The binder, an antibody Fv, covers a surface of strands and neighbouring loops on the archaeal large ribosomal subunit protein eL33. The structures and binding outcomes described here are all computed, and none is measured.

Target sequence: MEGTIVNFRRNSTGQRTNHLIITVKDVDNKEKASKLVGKKVTYNTGKKDMIGKVNAIHGNKGAVRAVFETGLPGQCLGKKVKVDKIETFLY

Starting design: VH: EVQLVESGGGLVQPGGSLRLSCAASGYTYTEYFMNWVRQAPGKGLEWVGRIAMDDGLTQYSGKFKGRFTISADTSKNTAYLQMNSLRAEDTAVYYCARSDLLSIYQNLVWGQGTLVTVSS VL: DIQMTQSPSSLSASVGDRVTITCRSSQSLFFFKGKYDLEWYQQKPGKAPKLLIYKASSLESGVPSRFSGSGSGTDFTLTISSLQPEDFATYYCFQGSSLPYTFGQGTKVEIK

Predicted starting complex, target first:
Amino acid sequence: MEGTIVNFRRNSTGQRTNHLIITVKDVDNKEKASKLVGKKVTYNTGKKDMIGKVNAIHGNKGAVRAVFETGLPGQCLGKKVKVDKIETFLY
Amino acid sequence: EVQLVESGGGLVQPGGSLRLSCAASGYTYTEYFMNWVRQAPGKGLEWVGRIAMDDGLTQYSGKFKGRFTISADTSKNTAYLQMNSLRAEDTAVYYCARSDLLSIYQNLVWGQGTLVTVSS
Amino acid sequence: DIQMTQSPSSLSASVGDRVTITCRSSQSLFFFKGKYDLEWYQQKPGKAPKLLIYKASSLESGVPSRFSGSGSGTDFTLTISSLQPEDFATYYCFQGSSLPYTFGQGTKVEIK
Repeated sequence: MEGTIVNFRRNSTGQRTNHLIITVKDVDNKEKASKLVGKKVTYNTGKKDMIGKVNAIHGNKGAVRAVFETGLPGQCLGKKVKVDKIETFLY
Repeated sequence: EVQLVESGGGLVQPGGSLRLSCAASGYTYTEYFMNWVRQAPGKGLEWVGRIAMDDGLTQYSGKFKGRFTISADTSKNTAYLQMNSLRAEDTAVYYCARSDLLSIYQNLVWGQGTLVTVSS
Repeated sequence: DIQMTQSPSSLSASVGDRVTITCRSSQSLFFFKGKYDLEWYQQKPGKAPKLLIYKASSLESGVPSRFSGSGSGTDFTLTISSLQPEDFATYYCFQGSSLPYTFGQGTKVEIK
């Protein structure tokens, strides 16, 4: 499924480049958002895939928080991400 | 160095209420989930729920039917577990356990636990 | 909910023995490139659990190297290569993949 990076999550020191708020297509409430906790999030920079994980819901309108292994560049705001579907191994 | 101290456990009658506290020291600011996990005597570990210490967002195991409420006072670095309509099967040691908000992994760091006994 | 099933429920072993505990999840715990949302905890009698292994195979700082974790997908193993007297405990696997988080039922390791 498709998501959009909305913002960086801020902390006590001002900014978190590896912690993002993401909206997900067709996910518009807390119940749907809670099913995404633990799912993989992929941001393609054009050169490589950057991998994160949905670690919590955000608000009550379906947004989620994602933590990435490394910080993302500021140009990621407004860009698309892939959020994995309910886990199904193809092999 | 992070230390977690639970308090508020004790003996309570069925139908009663109890509030547990988990005071944290040595952790950096509010970038943690505080989890509650319980263990009935001679039994295994059971996750109850958690609170994000930065904004108060809570999530629960559905098993508790809304009888338990997790809250926090971030100015005191303290999380709470409010337990209502207690039953004998709620008798357990209740642990708080911290996980890092910025980590993909849980890597829980546990307090010492506090015993709740629900008995007539 | 993801069910976590440990085997055996208990075992007795002598100091110096190799001990193996298995954990099976009802769904894959795969996250990314050999990383799994599987953790192992040790709990000694009267004490809180302590993290031993995360990512299925990564040893937590300060944990003796006789502990190791392996496995993939739904099947995971904790191994103690040479059992010591201080390893008398109950061991729990834990999944951090989806809510609600769940533990295995535990494996009690007793010294003969």

Binder residues are marked VH or VL and numbered sequentially along each chain; unmarked residues belong to the target. Each variant makes one change to the reference, the best design so far.

## VH position 33

What does VH F33L, which trades an aromatic ring for a branched chain in CDR-H1, do? It is predicted to be neutral. The starting design has no reliable pose, and VH Leu33 only grazes Asn55 and Ala56. The starting design remains the reference.

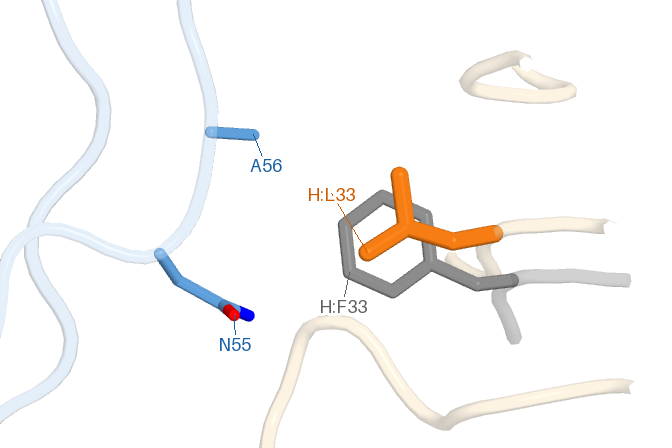
VH F33L near Asn55 and Ala56, with the old side chain gray, the new one orange and target residues blue. Throughout, dashed lines are the polar contacts of just the one model drawn; the text goes by what most predictions agree on, which may be fewer bonds.

## VL position 37

How does VL D37S, removing a negative charge from CDR-L1, fare? Computed binding goes down, and the change is dropped. Neither design can be placed confidently on the target, so contacts cannot explain the difference.

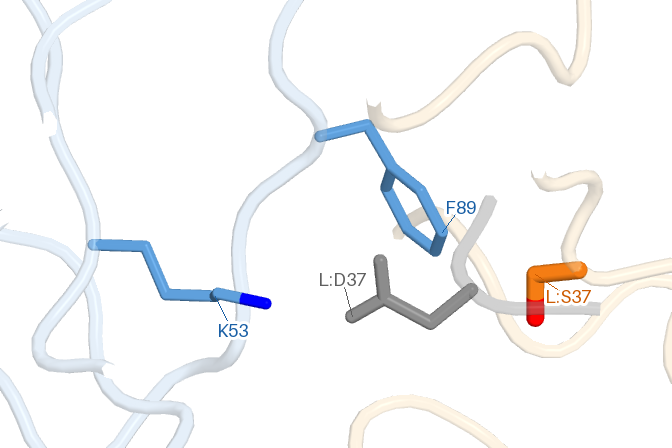
VL D37S with Lys53 and Phe89.

## VH position 104

Does moving a side-chain branch matter, as VH I104L does in CDR-H3? Predicted affinity is higher, and this variant becomes the reference. Where the pose was uncertain before, VH Leu104 now lies against Lys53, Val67 and Glu69 and forms a backbone hydrogen bond with Lys53. Leucine branches farther from the backbone than isoleucine, which may let it fit these strands better.

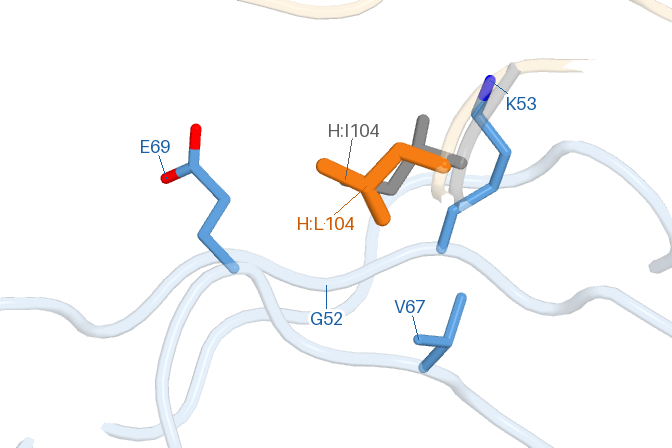
VH I104L with Gly52, Lys53, Val67 and Glu69.

## VH position 31

What happens when VH E31D shortens an acid in CDR-H1? Predicted affinity is about the same, so the reference stands. VH Asp31 gives up the glutamate's packing against Asn11 but keeps the hydrogen bond to it and the salt bridge with Arg16. The carboxylate seems to matter more than its reach.

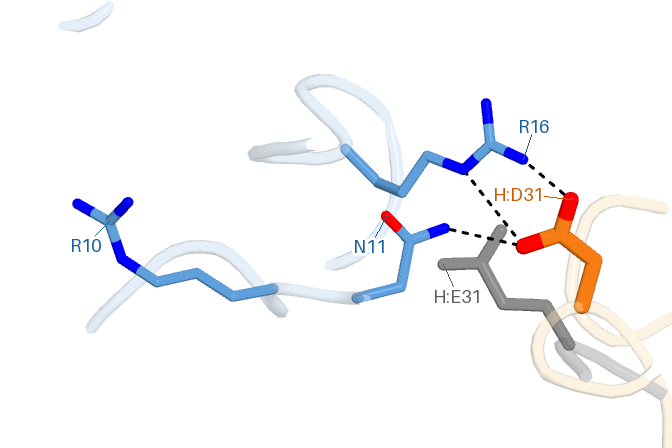
VH E31D with Arg10, Asn11 and Arg16.

## VL position 98

What does the extra methyl group of VL S98T do in CDR-L3? Computed binding holds level, and the change is not kept. VL Ser98 merely brushes Val37, and threonine makes no lasting contact, so little appears to be at stake.

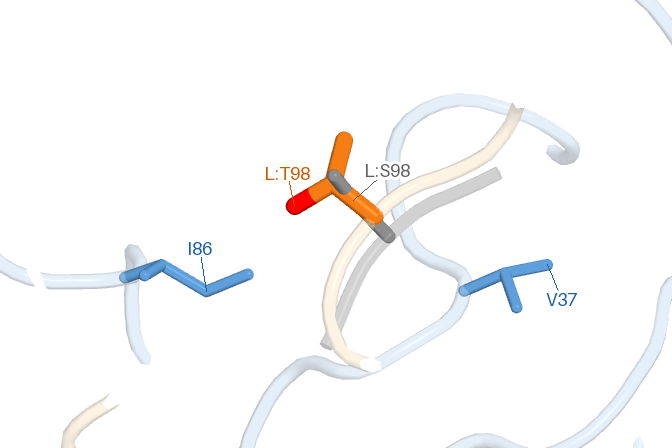
VL S98T with Val37 and Ile86.

## VH position 55

How does a nonpolar side chain in CDR-H2, from VH D55V, compare with an acid? It is predicted to be strongly deleterious and is discarded. VH Asp55 forms a salt bridge with Arg65, whereas the valine variant has no dependable pose. Valine cannot pair with arginine's charge, which probably removes an anchor.

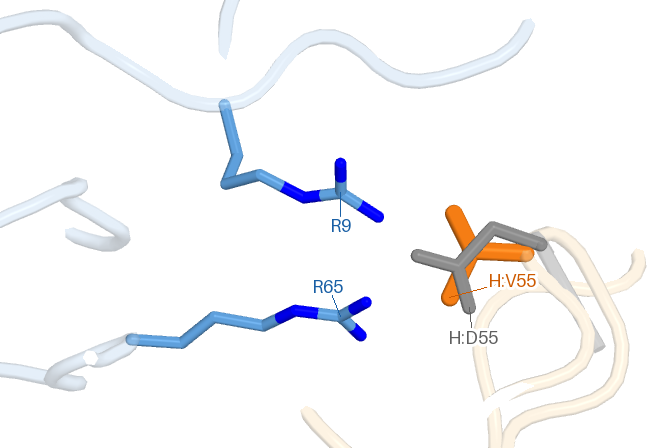
VH D55V with Arg9 and Arg65, the variant laid onto the earlier design's pose.

## VL position 37 with leucine

What about VL D37L, which puts a hydrocarbon side chain in CDR-L1? Predicted affinity is far lower, and the aspartate stays. In the reference, VL Asp37 forms a salt bridge with Lys53; with leucine, the pose becomes uncertain. Both serine and leucine lack the negative charge, suggesting that it is what this position needs.

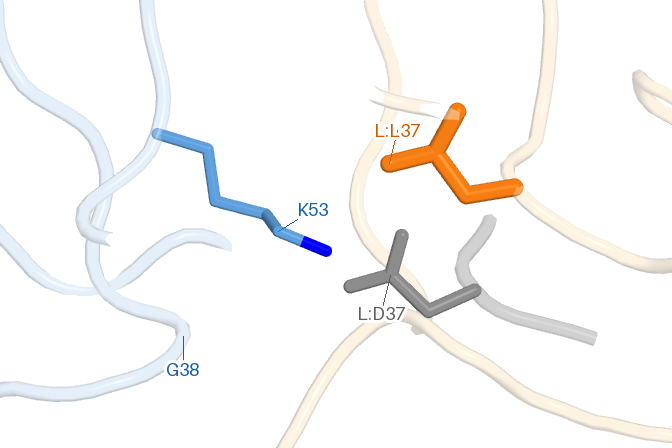
VL D37L with Gly38 and Lys53.

## VH position 57

What follows when VH L57K adds a positive charge to CDR-H2? The calculation has no real preference, leaving the reference in place. VH Leu57 rests on Ile57, while lysine instead meets Gly59 and hydrogen-bonds to Asn60. The new contacts may offset the lost one.

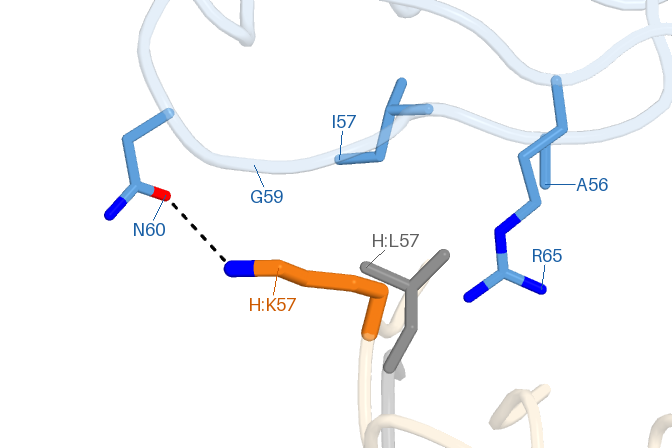
VH L57K with Ala56, Ile57, Gly59, Asn60 and Arg65.

## VH position 102

How does an acid fare in CDR-H3, with VH L102E? The change is predicted to be neutral and is not adopted. VH Leu102 lies against Arg16 and His19. Glutamate keeps only the Arg16 packing, without forming a salt bridge, and VH Glu31 stops packing against Asn11. These losses seem to cost little.

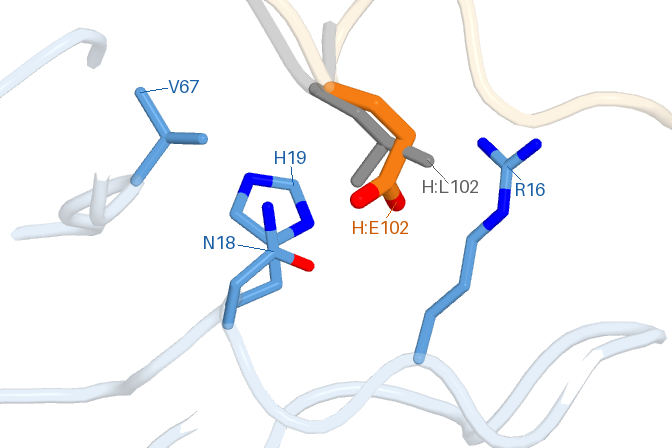
VH L102E with Arg16, Asn18, His19 and Val67.

## VL position 35

What does VL K35S, swapping a long basic side chain for a small polar one in CDR-L1, do? Computed binding hardly moves, and the reference is unchanged. VL Lys35 forms a salt bridge with Glu69, while serine holds no stable contact. Exposed charge pairs often add little because water competes for both partners, and that may apply here.

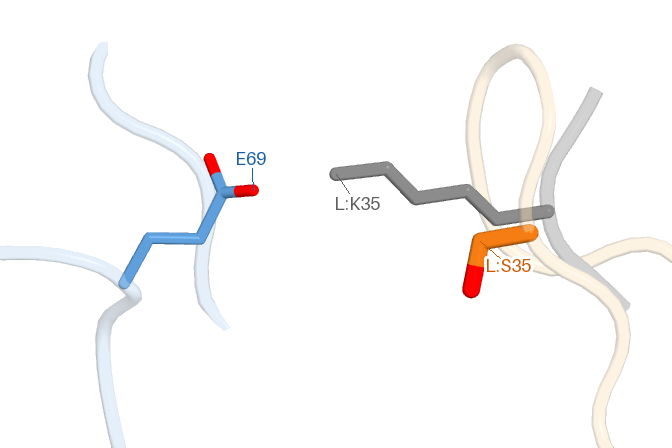
VL K35S with Glu69.

## VH position 102 with asparagine

And an amide in CDR-H3, through VH L102N? Predicted affinity stays level, so leucine is retained. A hydrogen bond to His19 replaces the packing against Arg16 and His19. With leucine, glutamate and asparagine faring alike, this position looks permissive.

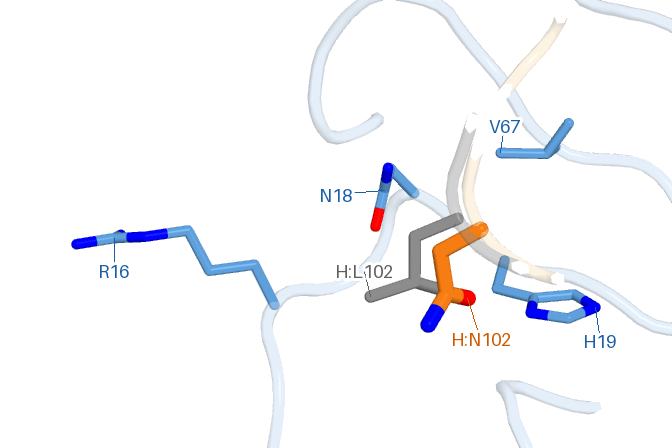
VH L102N with Arg16, Asn18, His19 and Val67.

## VL position 35 with arginine

Does exchanging one base for another in CDR-L1, as in VL K35R, make a difference? It is predicted to be neutral and is set aside. Arginine preserves the salt bridge with Glu69. Since serine does as well without it, that bridge appears optional.

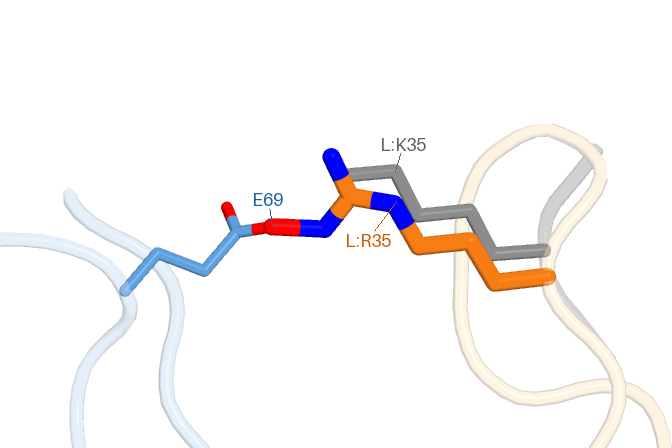
VL K35R with Glu69.

## VL position 97

What comes of enlarging a CDR-L3 residue with VL S97L? The calculation disfavors it, and serine stays. VL Ser97 lightly touches Val37 and Gly38, and the leucine variant has no reliable pose. Such slight contacts explain little, though the larger side chain may crowd the interface or distort the loop.

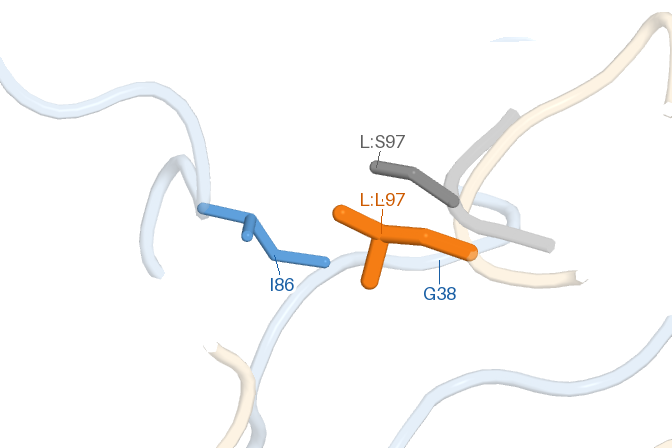
VL S97L with Gly38 and Ile86.

## VH position 105

How does a larger aromatic ring in CDR-H3, from VH Y105W, fare? Computed binding goes up, making this variant the reference. Tyrosine and tryptophan both just skim Lys53, so target contacts do not account for the gain. Tryptophan might help support the loop's shape.

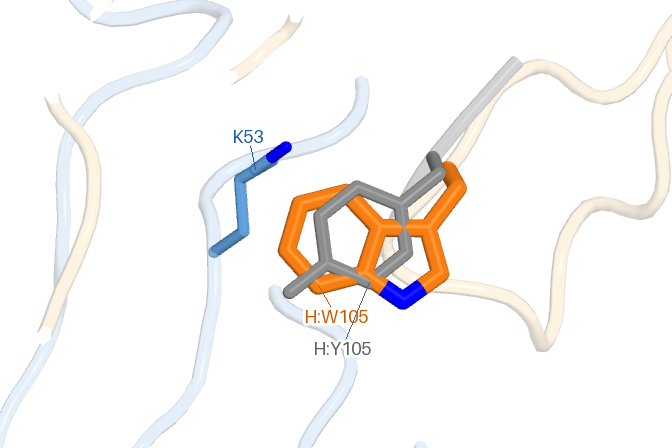
VH Y105W with Lys53.

## VH position 101

What does VH L101D, placing a short acid in CDR-H3, do? Predicted affinity is much lower, and the change is rejected. VH Leu101 sits against His19 and forms a backbone hydrogen bond with Asn55; with aspartate, no clear pose emerges. Aspartate has the same backbone groups, so lost nonpolar packing or the cost of burying a charge is the likelier cause.

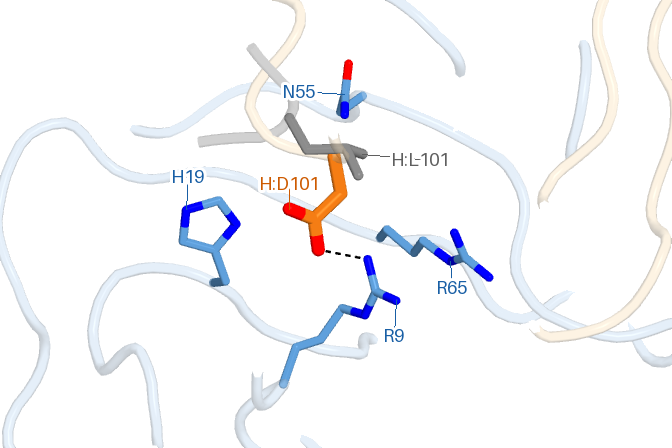
VH L101D with Arg9, His19, Asn55 and Arg65.

## VH position 33 with proline

What happens when VH F33P brings proline into CDR-H1? Computed binding goes down sharply, and phenylalanine stays. VH Phe33 rests on Ala56, while the proline variant cannot be placed with confidence. Leucine was tolerated in the starting design, so proline's rigid backbone and missing amide hydrogen may matter more than the loss of the aromatic ring.

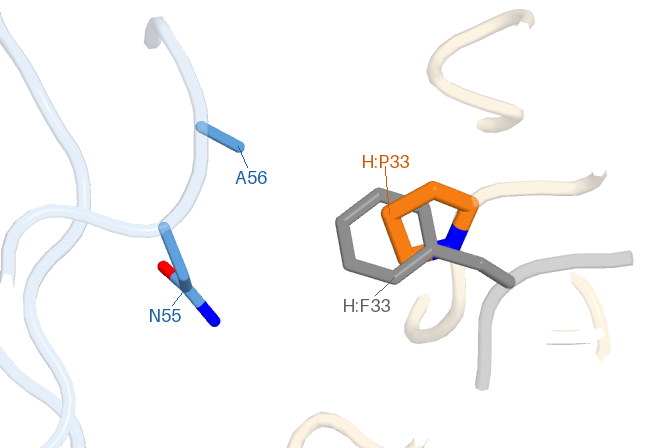
VH F33P with Asn55 and Ala56.

## VL position 31

How does VL F31E, turning an aromatic CDR-L1 residue into an acid, compare? It is predicted to be deleterious and is not carried forward. VL Phe31 lies across Lys40, Ile51 and Lys53, whereas glutamate makes a salt bridge and a backbone hydrogen bond with Lys40.

Its neighbours also shift: VL Phe30 gains packing against Lys40 and Lys53, VL Phe32 moves from Lys40 to Glu69, and VL Lys35 loses its bridge to Glu69. Lysines have long hydrocarbon stems, and covering these and Ile51 seems worth more than the new charge pair.

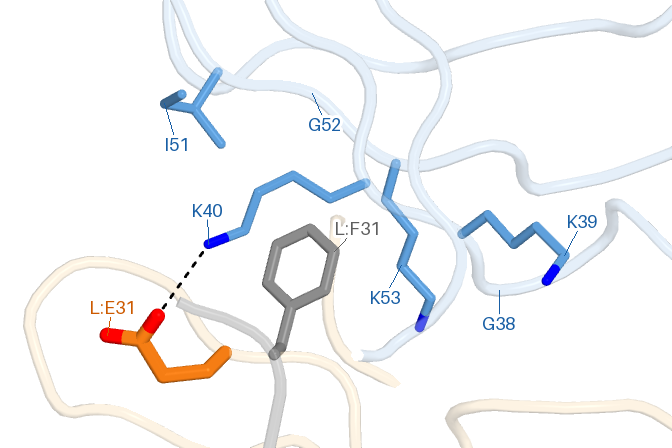
VL F31E with Gly38, Lys39, Lys40, Ile51, Gly52 and Lys53.

## VH position 57 with valine

What does shortening a nonpolar CDR-H2 side chain with VH L57V do? The calculation favors it, and the variant becomes the reference. Valine packs against Ile57 just as leucine does, so the contacts leave the gain unexplained. Being more compact than leucine or lysine, it may fit with less strain.

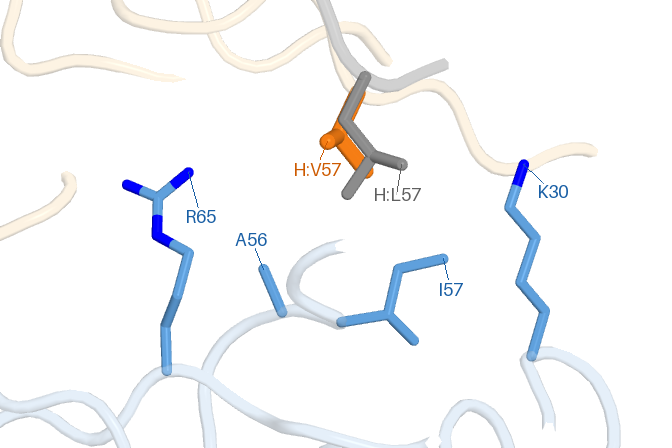
VH L57V with Lys30, Ala56, Ile57 and Arg65.

## What this target wants

The best design combines VH I104L, Y105W and L57V. Its predicted binding is far better than that of the starting design, although its interface is modelled with only moderate confidence.

Final design: VH: EVQLVESGGGLVQPGGSLRLSCAASGYTYTEYFMNWVRQAPGKGLEWVGRIAMDDGVTQYSGKFKGRFTISADTSKNTAYLQMNSLRAEDTAVYYCARSDLLSLWQNLVWGQGTLVTVSS VL: DIQMTQSPSSLSASVGDRVTITCRSSQSLFFFKGKYDLEWYQQKPGKAPKLLIYKASSLESGVPSRFSGSGSGTDFTLTISSLQPEDFATYYCFQGSSLPYTFGQGTKVEIK

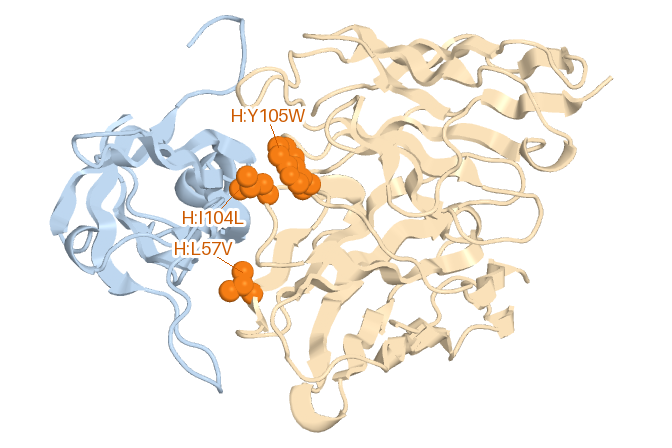
The whole final complex, with the target pale blue, the binder pale orange and side chains that differ from the start as orange spheres.

The predictions favor acids facing the target's basic residues: VH Asp55 with Arg9 and Arg65, and VL Asp37 with Lys53. VH Asp54 joins the same arginine pair but is not varied. At VH position 31, either acid serves Asn11 and Arg16.

Nonpolar side chains carry much of the remaining modelled interface. VH Leu104 covers Gly52, Lys53, Val67 and Glu69, VL Phe31 covers Lys40, Ile51 and Lys53, VH Phe33 meets Ala56, and VH Val57 meets Ile57. VH Leu101 holds Asn55 through a backbone hydrogen bond, and tryptophan is favored at VH position 105 despite little direct contact. VH position 102 and VL positions 35 and 98 tolerate the changes tried.

The predictions disfavor removing the charge at VH Asp55 or VL Asp37, putting proline at VH position 33, and enlarging VL Ser97 to leucine. They also disfavor acids in place of VH Leu101 or VL Phe31, even with basic target residues close by.